Biochemist: The target is the molecular chaperone GrpE from Gammaproteobacteria: MQPQTKQEIKVPKMYLTILNHLYEIERKVGDLDEFKKITRNIEKIKNAFLLEDGNEISYEDPMGQKFDETRLDLEAHIVGTNTENLEVIDVVKPIIRVKNQLLGRSYVVQRGIVSVESK

The starting nanobody is: EVQLVESGGGLVRAGGSLRLSCAASLRTLSGSIDTAGWFRQDPGKEREFVAAIEYDNGETSYPDSVKGRFTISKDNARNAVYLQMNNLKPEDTAVYYCAVIENDIDKGKISIYWGQGTQVTVSS

Here is the predicted structure of the unmutated complex.
């Protein structure tokens, strides 16, 4: 490694736009059997996203996951007045992460925007 | 920007210990800093991951080659990150680099700041 003291990994805004729309398509196609080929194509497109550095970028669906103050990857709106045992019940935007192969770590570049409710 | 300076390297016999320090300047490490870590590199080889600590929750991670022997820690008051290296082996010989990762989600920018490196040499 040369003595460069700073490196930047830039995420083009267009990548976020495309991934957000792809998530919406996947969500609308859902579990319907007649759309199984489309779901497979969505997965192939999702897995083909690479940044210039060879870093991977993809979305994650947080639907049904638990929420508490340790979830720094989510921005949550609480539905109702009970704040115990919160769970994601609606997803406005997915989580988008960049996986850096050299560092072996993932970084959130878009927090999931969700509604949560006590179960 | 963050500027990182490593210290604590040197020559030590196999089985010995060293403690590396990484002092940050120009800006406090809190805030948008996601992770700090240590990497090492032999001449002509790829940089190898050694240790990481997540700033928000304090979770640490290590590869199998150093697990149980190396410990990463941080001191927010001193704006510093440390690597305690015990039971050193000749194969631990390398230049050790501190790295800090900033994730500015609002700007969609991930920055990796590297120190200049400190030499660790373990003699048999």
């Amino acid at each position: 490694m040369q003595p460069q003291t700073k490196q930047e990994i830039k995420v083009p805004k267009m990548y976020l736009t495309i991934l957000n729309h792809l998530y919406e398509i996947e969500r609308k196609v859902g579990d319907l059997d007649e759309f199984k080929k489309i779901t497979r194509n969505i997965e192939k497109i999702k897995n083909a996203f690479l940044l210039e550095d060879g870093n991977e970028i993809s979305y994650e669906d947080p639907m049904g996951q638990k929420f508490d103050e340790t979830r720094l990857d989510l921005e949550a709106h609480i539905v109702g007045t009970n704040t115990e045992n919160l769970e994601v019940i609606d997803v406005v935007k997915p989580i988008i992460r960049v996986k850096n192969q050299l560092l072996g770590r993932s970084y959130v570049v878009q927090r999931g925007i969700v509604s949560v409710e006590s179960k | 920007e963050v500027q990182l300076v490593e210290s604590g390297g040197g020559l030590v016999r196999a089985g010995g210990s060293l403690r590396l320090s990484c002092a940050a300047s120009l800006r406090t490490l809190s805030g948008s800093i996601d992770t700090a870590g240590w990497f090492r590199q032999d001449p002509g080889k790829e940089r190898e991951f050694v240790a990481a600590i997540e700033y928000d929750n304090g979770e640490t991670s290590y590869p199998d080659s150093v697990k149980g022997r190396f410990t990463i820690s941080k001191d927010n008051a001193r704006n510093a990150v440390y690597l305690q290296m015990n039971n050193l082996k000749p194969e631990d010989t390398a230049v050790y680099y501190c790295a800090v990762i900033e994730n500015d989600i609002d700007k969609g920018k991930i920055s990796i700041y590297w120190g200049q490196g400190t030499q660790v040499t373990v003699s048999s």

Structural biologist: Every structure and binding outcome here is a computed prediction, and none is an experimental measurement.

Biochemist: With residues numbered sequentially along each chain, the first trial is Ile112→Thr in the nanobody's CDR3. What happens?

Structural biologist: It is predicted to be tolerated, with no real gain, so the starting design remains the current lead. Neither version can be placed reliably on GrpE, leaving no contacts to compare.

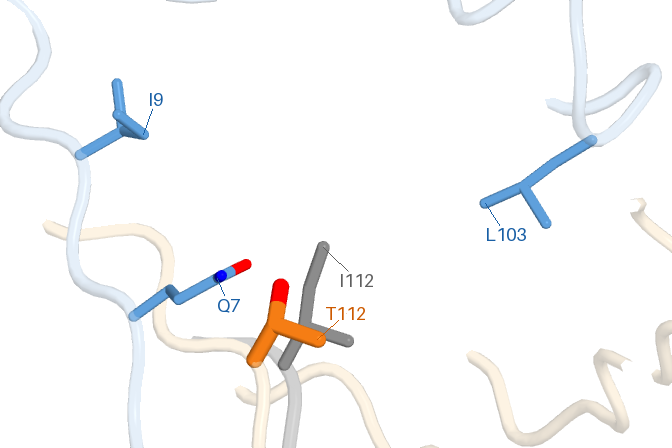
Ile112→Thr near GrpE Gln7, Ile9 and Leu103, with the old side chain gray, the new one orange and target residues blue. Only one of the repeated predictions is pictured each time, with dashes for its possible hydrogen bonds; the description keeps to bonds found in a majority of the models.

Biochemist: What about Ile110→Ser with Ser111→His, also in CDR3?

Structural biologist: The pair comes out behind in the prediction and is dropped. The binding mode is uncertain before and after. Losing a hydrophobic side chain could matter, but so could adding a bulky histidine.

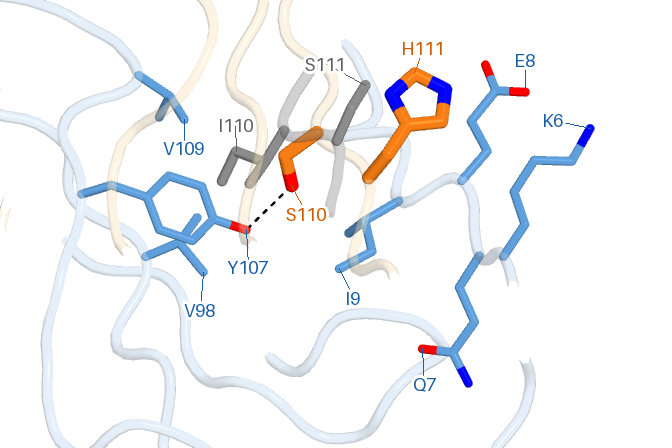
Ile110→Ser and Ser111→His, with GrpE Lys6 through Ile9, Val98, Tyr107 and Val109.

Biochemist: And Ile110→Asp alone?

Structural biologist: Predicted binding is weaker, so isoleucine stays. There is still no dependable model of the complex, but both polar replacements at 110 appear in losing designs, which suggests that the position needs a hydrophobic group.

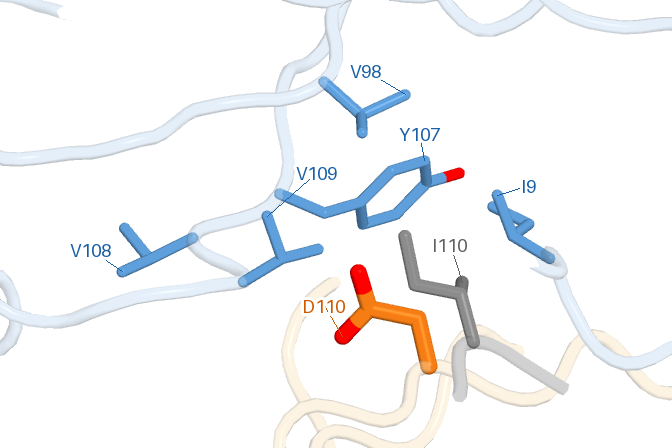
Ile110→Asp beside GrpE Ile9, Val98 and Tyr107 through Val109.

Biochemist: How does Lys109→Leu, next door in CDR3, fare?

Structural biologist: It is predicted to improve binding greatly and becomes the current lead. The nanobody now takes a well-defined position, with Leu109 lying against GrpE Glu8 and Lys10. Those charged side chains have hydrocarbon stems that a leucine can cover. The old lysine may also have been repelled by GrpE Lys10, though its own placement is unknown.

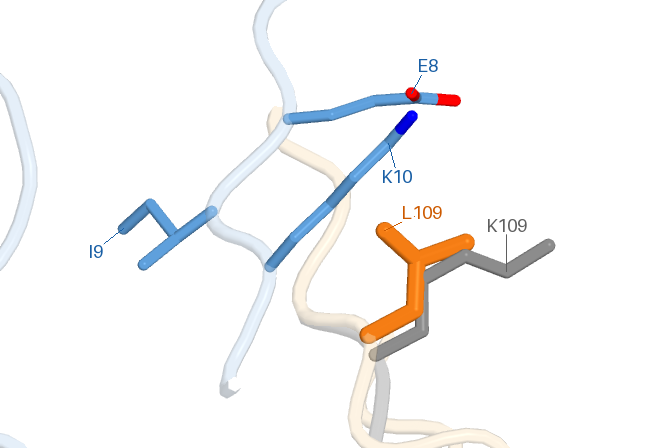
Lys109→Leu alongside GrpE Glu8, Ile9 and Lys10.

Biochemist: What does Ile105→His in CDR3 do?

Structural biologist: The predicted effect is strongly negative, and the mutation is discarded. Ile105 rests on GrpE Val108 and Val109, whereas with histidine the complex no longer has a reliable arrangement. A flat, polar ring is probably a poor partner for these nonpolar valines.

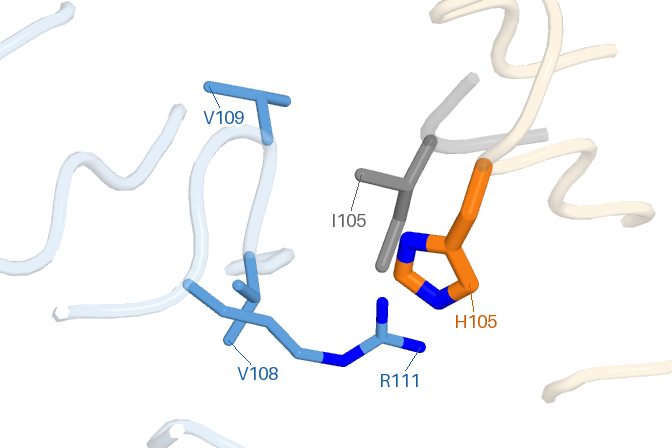
Ile105→His laid onto the earlier design's pose, with GrpE Val108, Val109 and Arg111.

Biochemist: The next trial pairs Thr35→Ser in CDR1 with Ser111→Thr in CDR3. How does it compare?

Structural biologist: It comes out ahead in the prediction, and both mutations join the current lead. Thr35 sits against GrpE Arg105, while the smaller serine only grazes that arginine and GrpE Tyr107. Conversely, Ser111 merely brushes GrpE Lys6, Gln7 and Glu8, while threonine, with its extra methyl, settles against that lysine. This trial cannot say which mutation brings the gain.

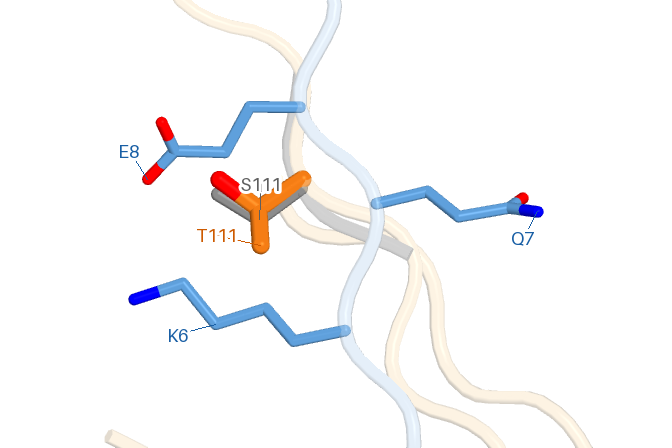
Ser111→Thr next to GrpE Lys6, Gln7 and Glu8.

Biochemist: What about Ile33→Thr in CDR1, Asp56→Arg in CDR2 and Gly108→Ala in CDR3?

Structural biologist: Predicted binding is stronger, and all three are carried forward. Position 33 has no persistent target contact either way, and position 56 touches GrpE Leu72 with either charge. Ala108 keeps glycine's backbone hydrogen bond to GrpE Val11 and adds packing against that valine.

Elsewhere, nanobody Ile105 reaches GrpE Arg111, Asp106 forms a salt bridge with the same arginine, and Lys107 gains a backbone hydrogen bond to GrpE Lys10. Nanobody Ile110 loses its packing with GrpE Ile9. Alanine is less flexible than glycine and may steady the loop, but its contribution is not isolated.

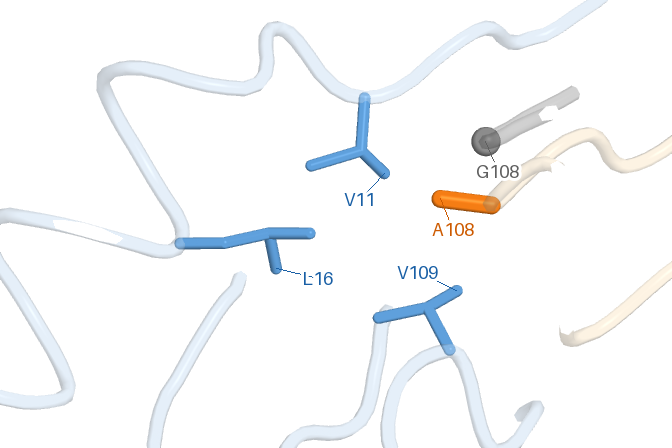
Gly108→Ala with GrpE Val11, Leu16 and Val109.

Biochemist: And Ser61→Gln in CDR2, with Ile101→Met and Asp106→Gln in CDR3?

Structural biologist: That combination is predicted to be very damaging and is not kept. Gln61 makes a hydrogen bond to GrpE Arg105, where serine had no lasting contact. However, Met101 keeps GrpE Tyr107 while losing GrpE Leu103, and Gln106 gives up the salt bridge. Nanobody Ile105 also leaves GrpE Val108 and Val109, and nanobody Glu54 stops packing against GrpE Arg105. The lost packing plausibly outweighs the gains, which include nanobody Ile112 leaning on GrpE Gln7.

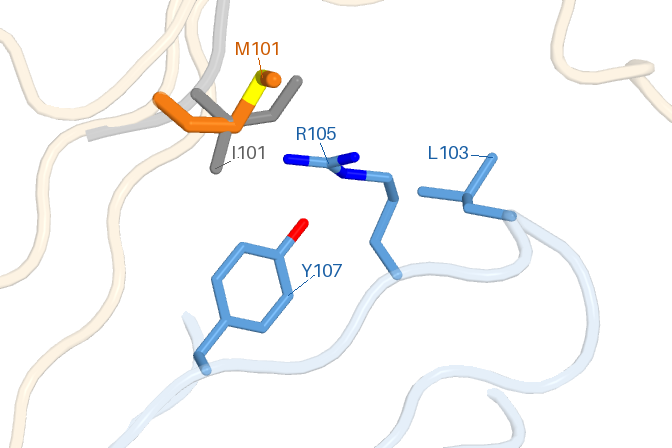
Ile101→Met among GrpE Leu103, Arg105 and Tyr107.

Biochemist: What if position 111 goes back, with Thr111→Ser?

Structural biologist: Predicted binding is essentially unchanged, and the current lead keeps threonine. Serine again only skims GrpE Lys6 through Glu8, while nanobody Ile110 regains its packing with GrpE Ile9. The methyl seems dispensable in this background, so we should not assume it caused the earlier gain.

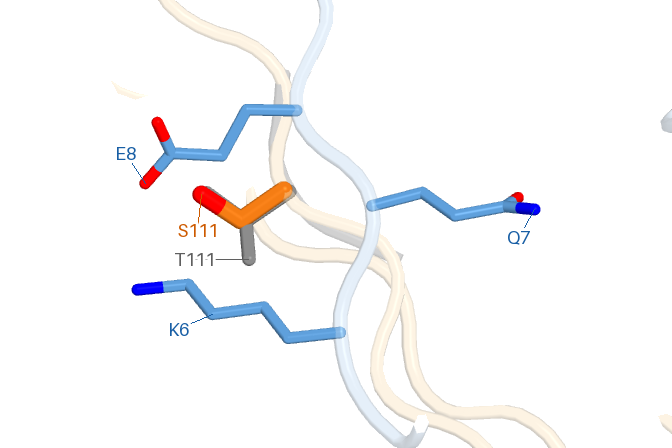
Thr111→Ser beside GrpE Lys6, Gln7 and Glu8.

Biochemist: How do Ile101→Met, Ile105→Trp and Ile112→His do together in CDR3?

Structural biologist: They are predicted to impair binding severely, so the isoleucines stay. In the current lead, Ile101 meets GrpE Leu103 and Tyr107, and Ile105 covers GrpE Val108, Val109 and Arg111. Ile112 touches GrpE Leu103 and pairs its backbone with GrpE Gln7. The variant has no trustworthy placement. Reshaping so much hydrophobic surface probably spoils the fit, though the blame cannot be divided.

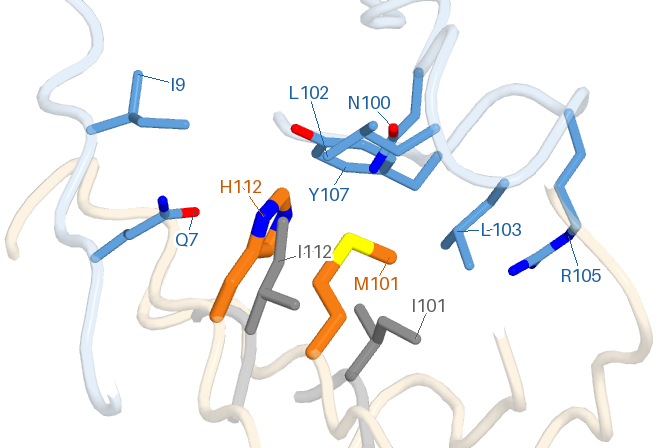
Ile112→His and Ile101→Met, with GrpE residues including Gln7, Ile9, Leu103 and Tyr107.

Biochemist: What comes of Asp34→Ser in CDR1, plus Ala108→Val and Ile112→Ala in CDR3?

Structural biologist: The predicted effect is negative, and the current lead stands. Position 34 contacts GrpE Tyr107 either way. Val108 still touches GrpE Val11 and reaches GrpE Leu16, but loses its backbone hydrogen bond. Ala112 keeps its bond to GrpE Gln7 yet no longer reaches GrpE Leu103. Nanobody Lys107 and Leu109 lose their hold on GrpE Lys10, and Ile105 leaves GrpE Val109, although Ile110 gains packing with GrpE Ile9. The loop may be shifting out of its close fit.

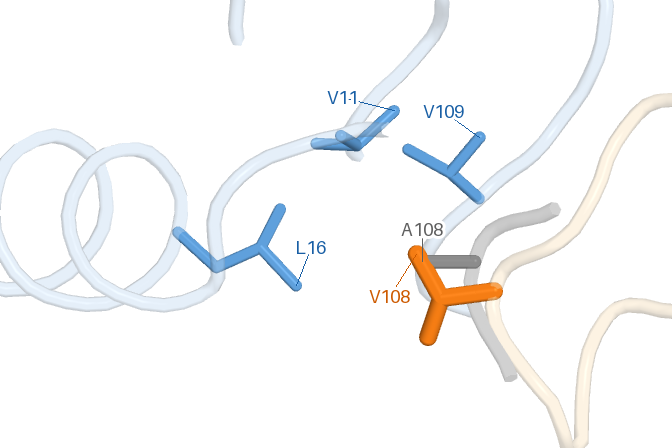
Ala108→Val near GrpE Val11, Leu16 and Val109.

Biochemist: And Asp106→Gly by itself?

Structural biologist: It comes out about level in the prediction, so the current lead retains aspartate. Glycine removes this CDR3 salt bridge to GrpE Arg111 and makes no stable contact in its place. The bridge apparently adds little, as often happens when charged groups can interact with water instead.

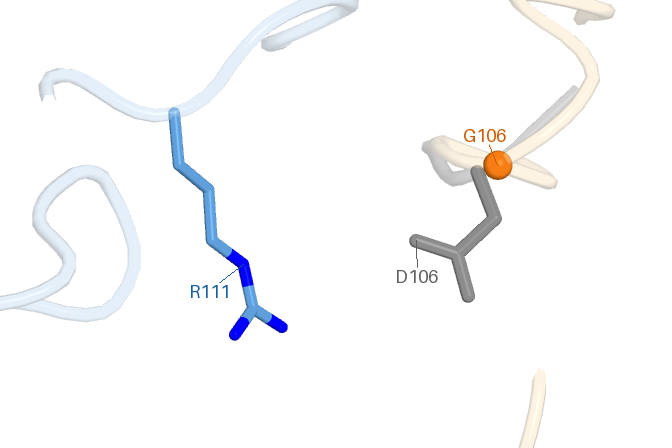
Asp106→Gly with GrpE Arg111.

Biochemist: What about Ser61→Thr in CDR2, with Leu109→Ala and Ile112→Val in CDR3?

Structural biologist: Predicted binding is weaker, and none is adopted. Neither residue at 61 engages the target consistently. Ala109 only grazes GrpE Glu8 and Ile9, where leucine covered GrpE Glu8 and Lys10. Val112 keeps the backbone bond to GrpE Gln7 but loses GrpE Leu103. Nanobody Lys107 also loses its bond to GrpE Lys10, and Ala108 its packing with GrpE Val11. The shorter side chains probably leave too little surface in contact.

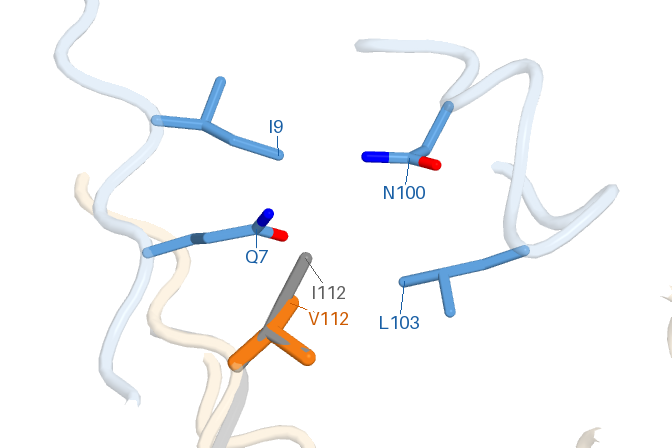
Ile112→Val amid GrpE Gln7, Ile9, Asn100 and Leu103.

Biochemist: How does CDR3 take Asn103→Ser, Ile105→Val and Tyr113→Ala?

Structural biologist: This variant falls far behind in the prediction and is set aside. Ser103 preserves asparagine's hydrogen bond to the backbone of GrpE Val108. Val105 keeps isoleucine's partners and adds GrpE Gln110, and nanobody Ile110 gains packing with GrpE Ile9. The visible loss is at 113, where tyrosine lies against GrpE Lys6 and alanine scarcely reaches GrpE Thr5. Removing the ring may matter, but the contacts do not fully explain so large a drop.

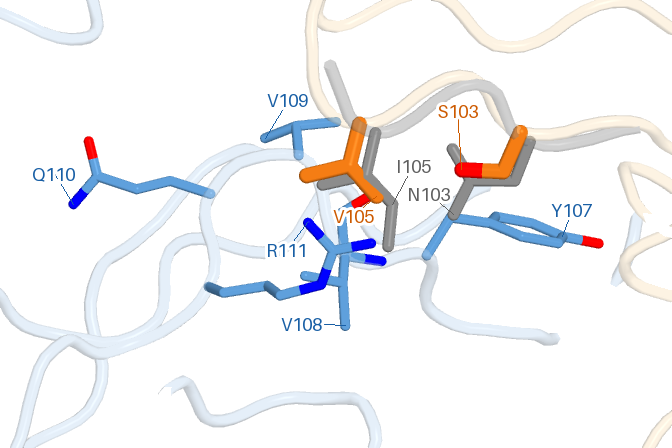
Ile105→Val and Asn103→Ser along GrpE Tyr107 through Arg111.

Biochemist: What does Thr111→Gln do?

Structural biologist: It is predicted to be tolerated without benefit, so threonine stays. Glutamine maintains contact with GrpE Lys6 and adds packing and a hydrogen bond with GrpE Glu8, while nanobody Ile110 picks up packing with GrpE Ile9. The cost of ordering and dehydrating a long polar side chain may cancel those additions.

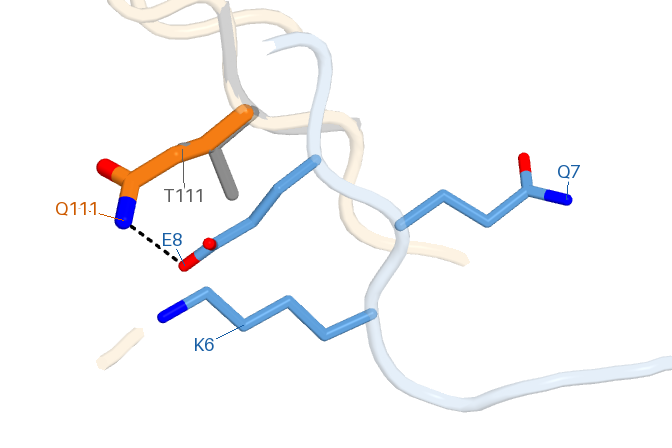
Thr111→Gln alongside GrpE Lys6, Gln7 and Glu8.

Biochemist: And Ile110→Phe?

Structural biologist: Predicted binding is much weaker, and isoleucine is retained. Both residues pair their backbone with GrpE Ile9 and contact GrpE Val98 and Tyr107. Phenylalanine adds packing with GrpE Ile9 but loses GrpE Val109, and the salt bridge from nanobody Asp106 disappears. Since removing that bridge alone is tolerated, the likelier problem is a bulky ring in a space suited to a branched aliphatic chain.

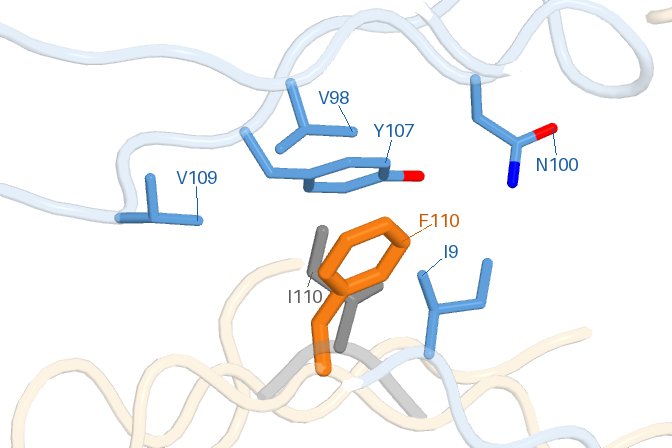
Ile110→Phe among GrpE Ile9, Val98, Asn100, Tyr107 and Val109.

Biochemist: Which design is best overall?

Structural biologist: The one carrying Ile33→Thr, Thr35→Ser, Asp56→Arg, Gly108→Ala, Lys109→Leu and Ser111→Thr, which is predicted to bind far better than the start. Its sequence is: EVQLVESGGGLVRAGGSLRLSCAASLRTLSGSTDSAGWFRQDPGKEREFVAAIEYRNGETSYPDSVKGRFTISKDNARNAVYLQMNNLKPEDTAVYYCAVIENDIDKALITIYWGQGTQVTVSS

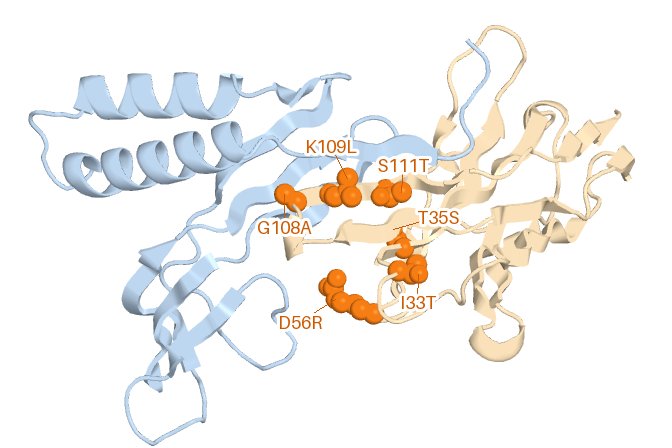
The whole final complex, with GrpE pale blue, the nanobody pale orange and side chains that differ from the start as orange spheres.

Biochemist: So what does this target want from a binder?

Structural biologist: The predictions favor a CDR3 that lies along GrpE like an extra strand. Nanobody Ala108, Ile110, Ile112 and framework Trp114 pair their backbones with GrpE Val11, Ile9, Gln7 and Thr5, respectively. Around them, nanobody Phe39 meets GrpE Leu102 and Leu103, while nanobody Glu1 and Glu54 form salt bridges with GrpE Lys6 and Arg105, though no trial tests those side chains.

On the nanobody, single mutations give the clearest predicted preferences: leucine over lysine at 109, and isoleucine at 105 and 110 against GrpE's hydrophobic strand residues. Combined mutations suggest, less firmly, keeping isoleucine at 101 and 112, tyrosine at 113 and a small alanine at 108. Position 111 accepts serine, threonine or glutamine, and 106 can do without its charge.

The predictions disfavor polar residues at 110, rings at 105 or 110, and trimming the side chains that reach the target. They favor a close hydrophobic fit with intact backbone pairing over extra polar contacts.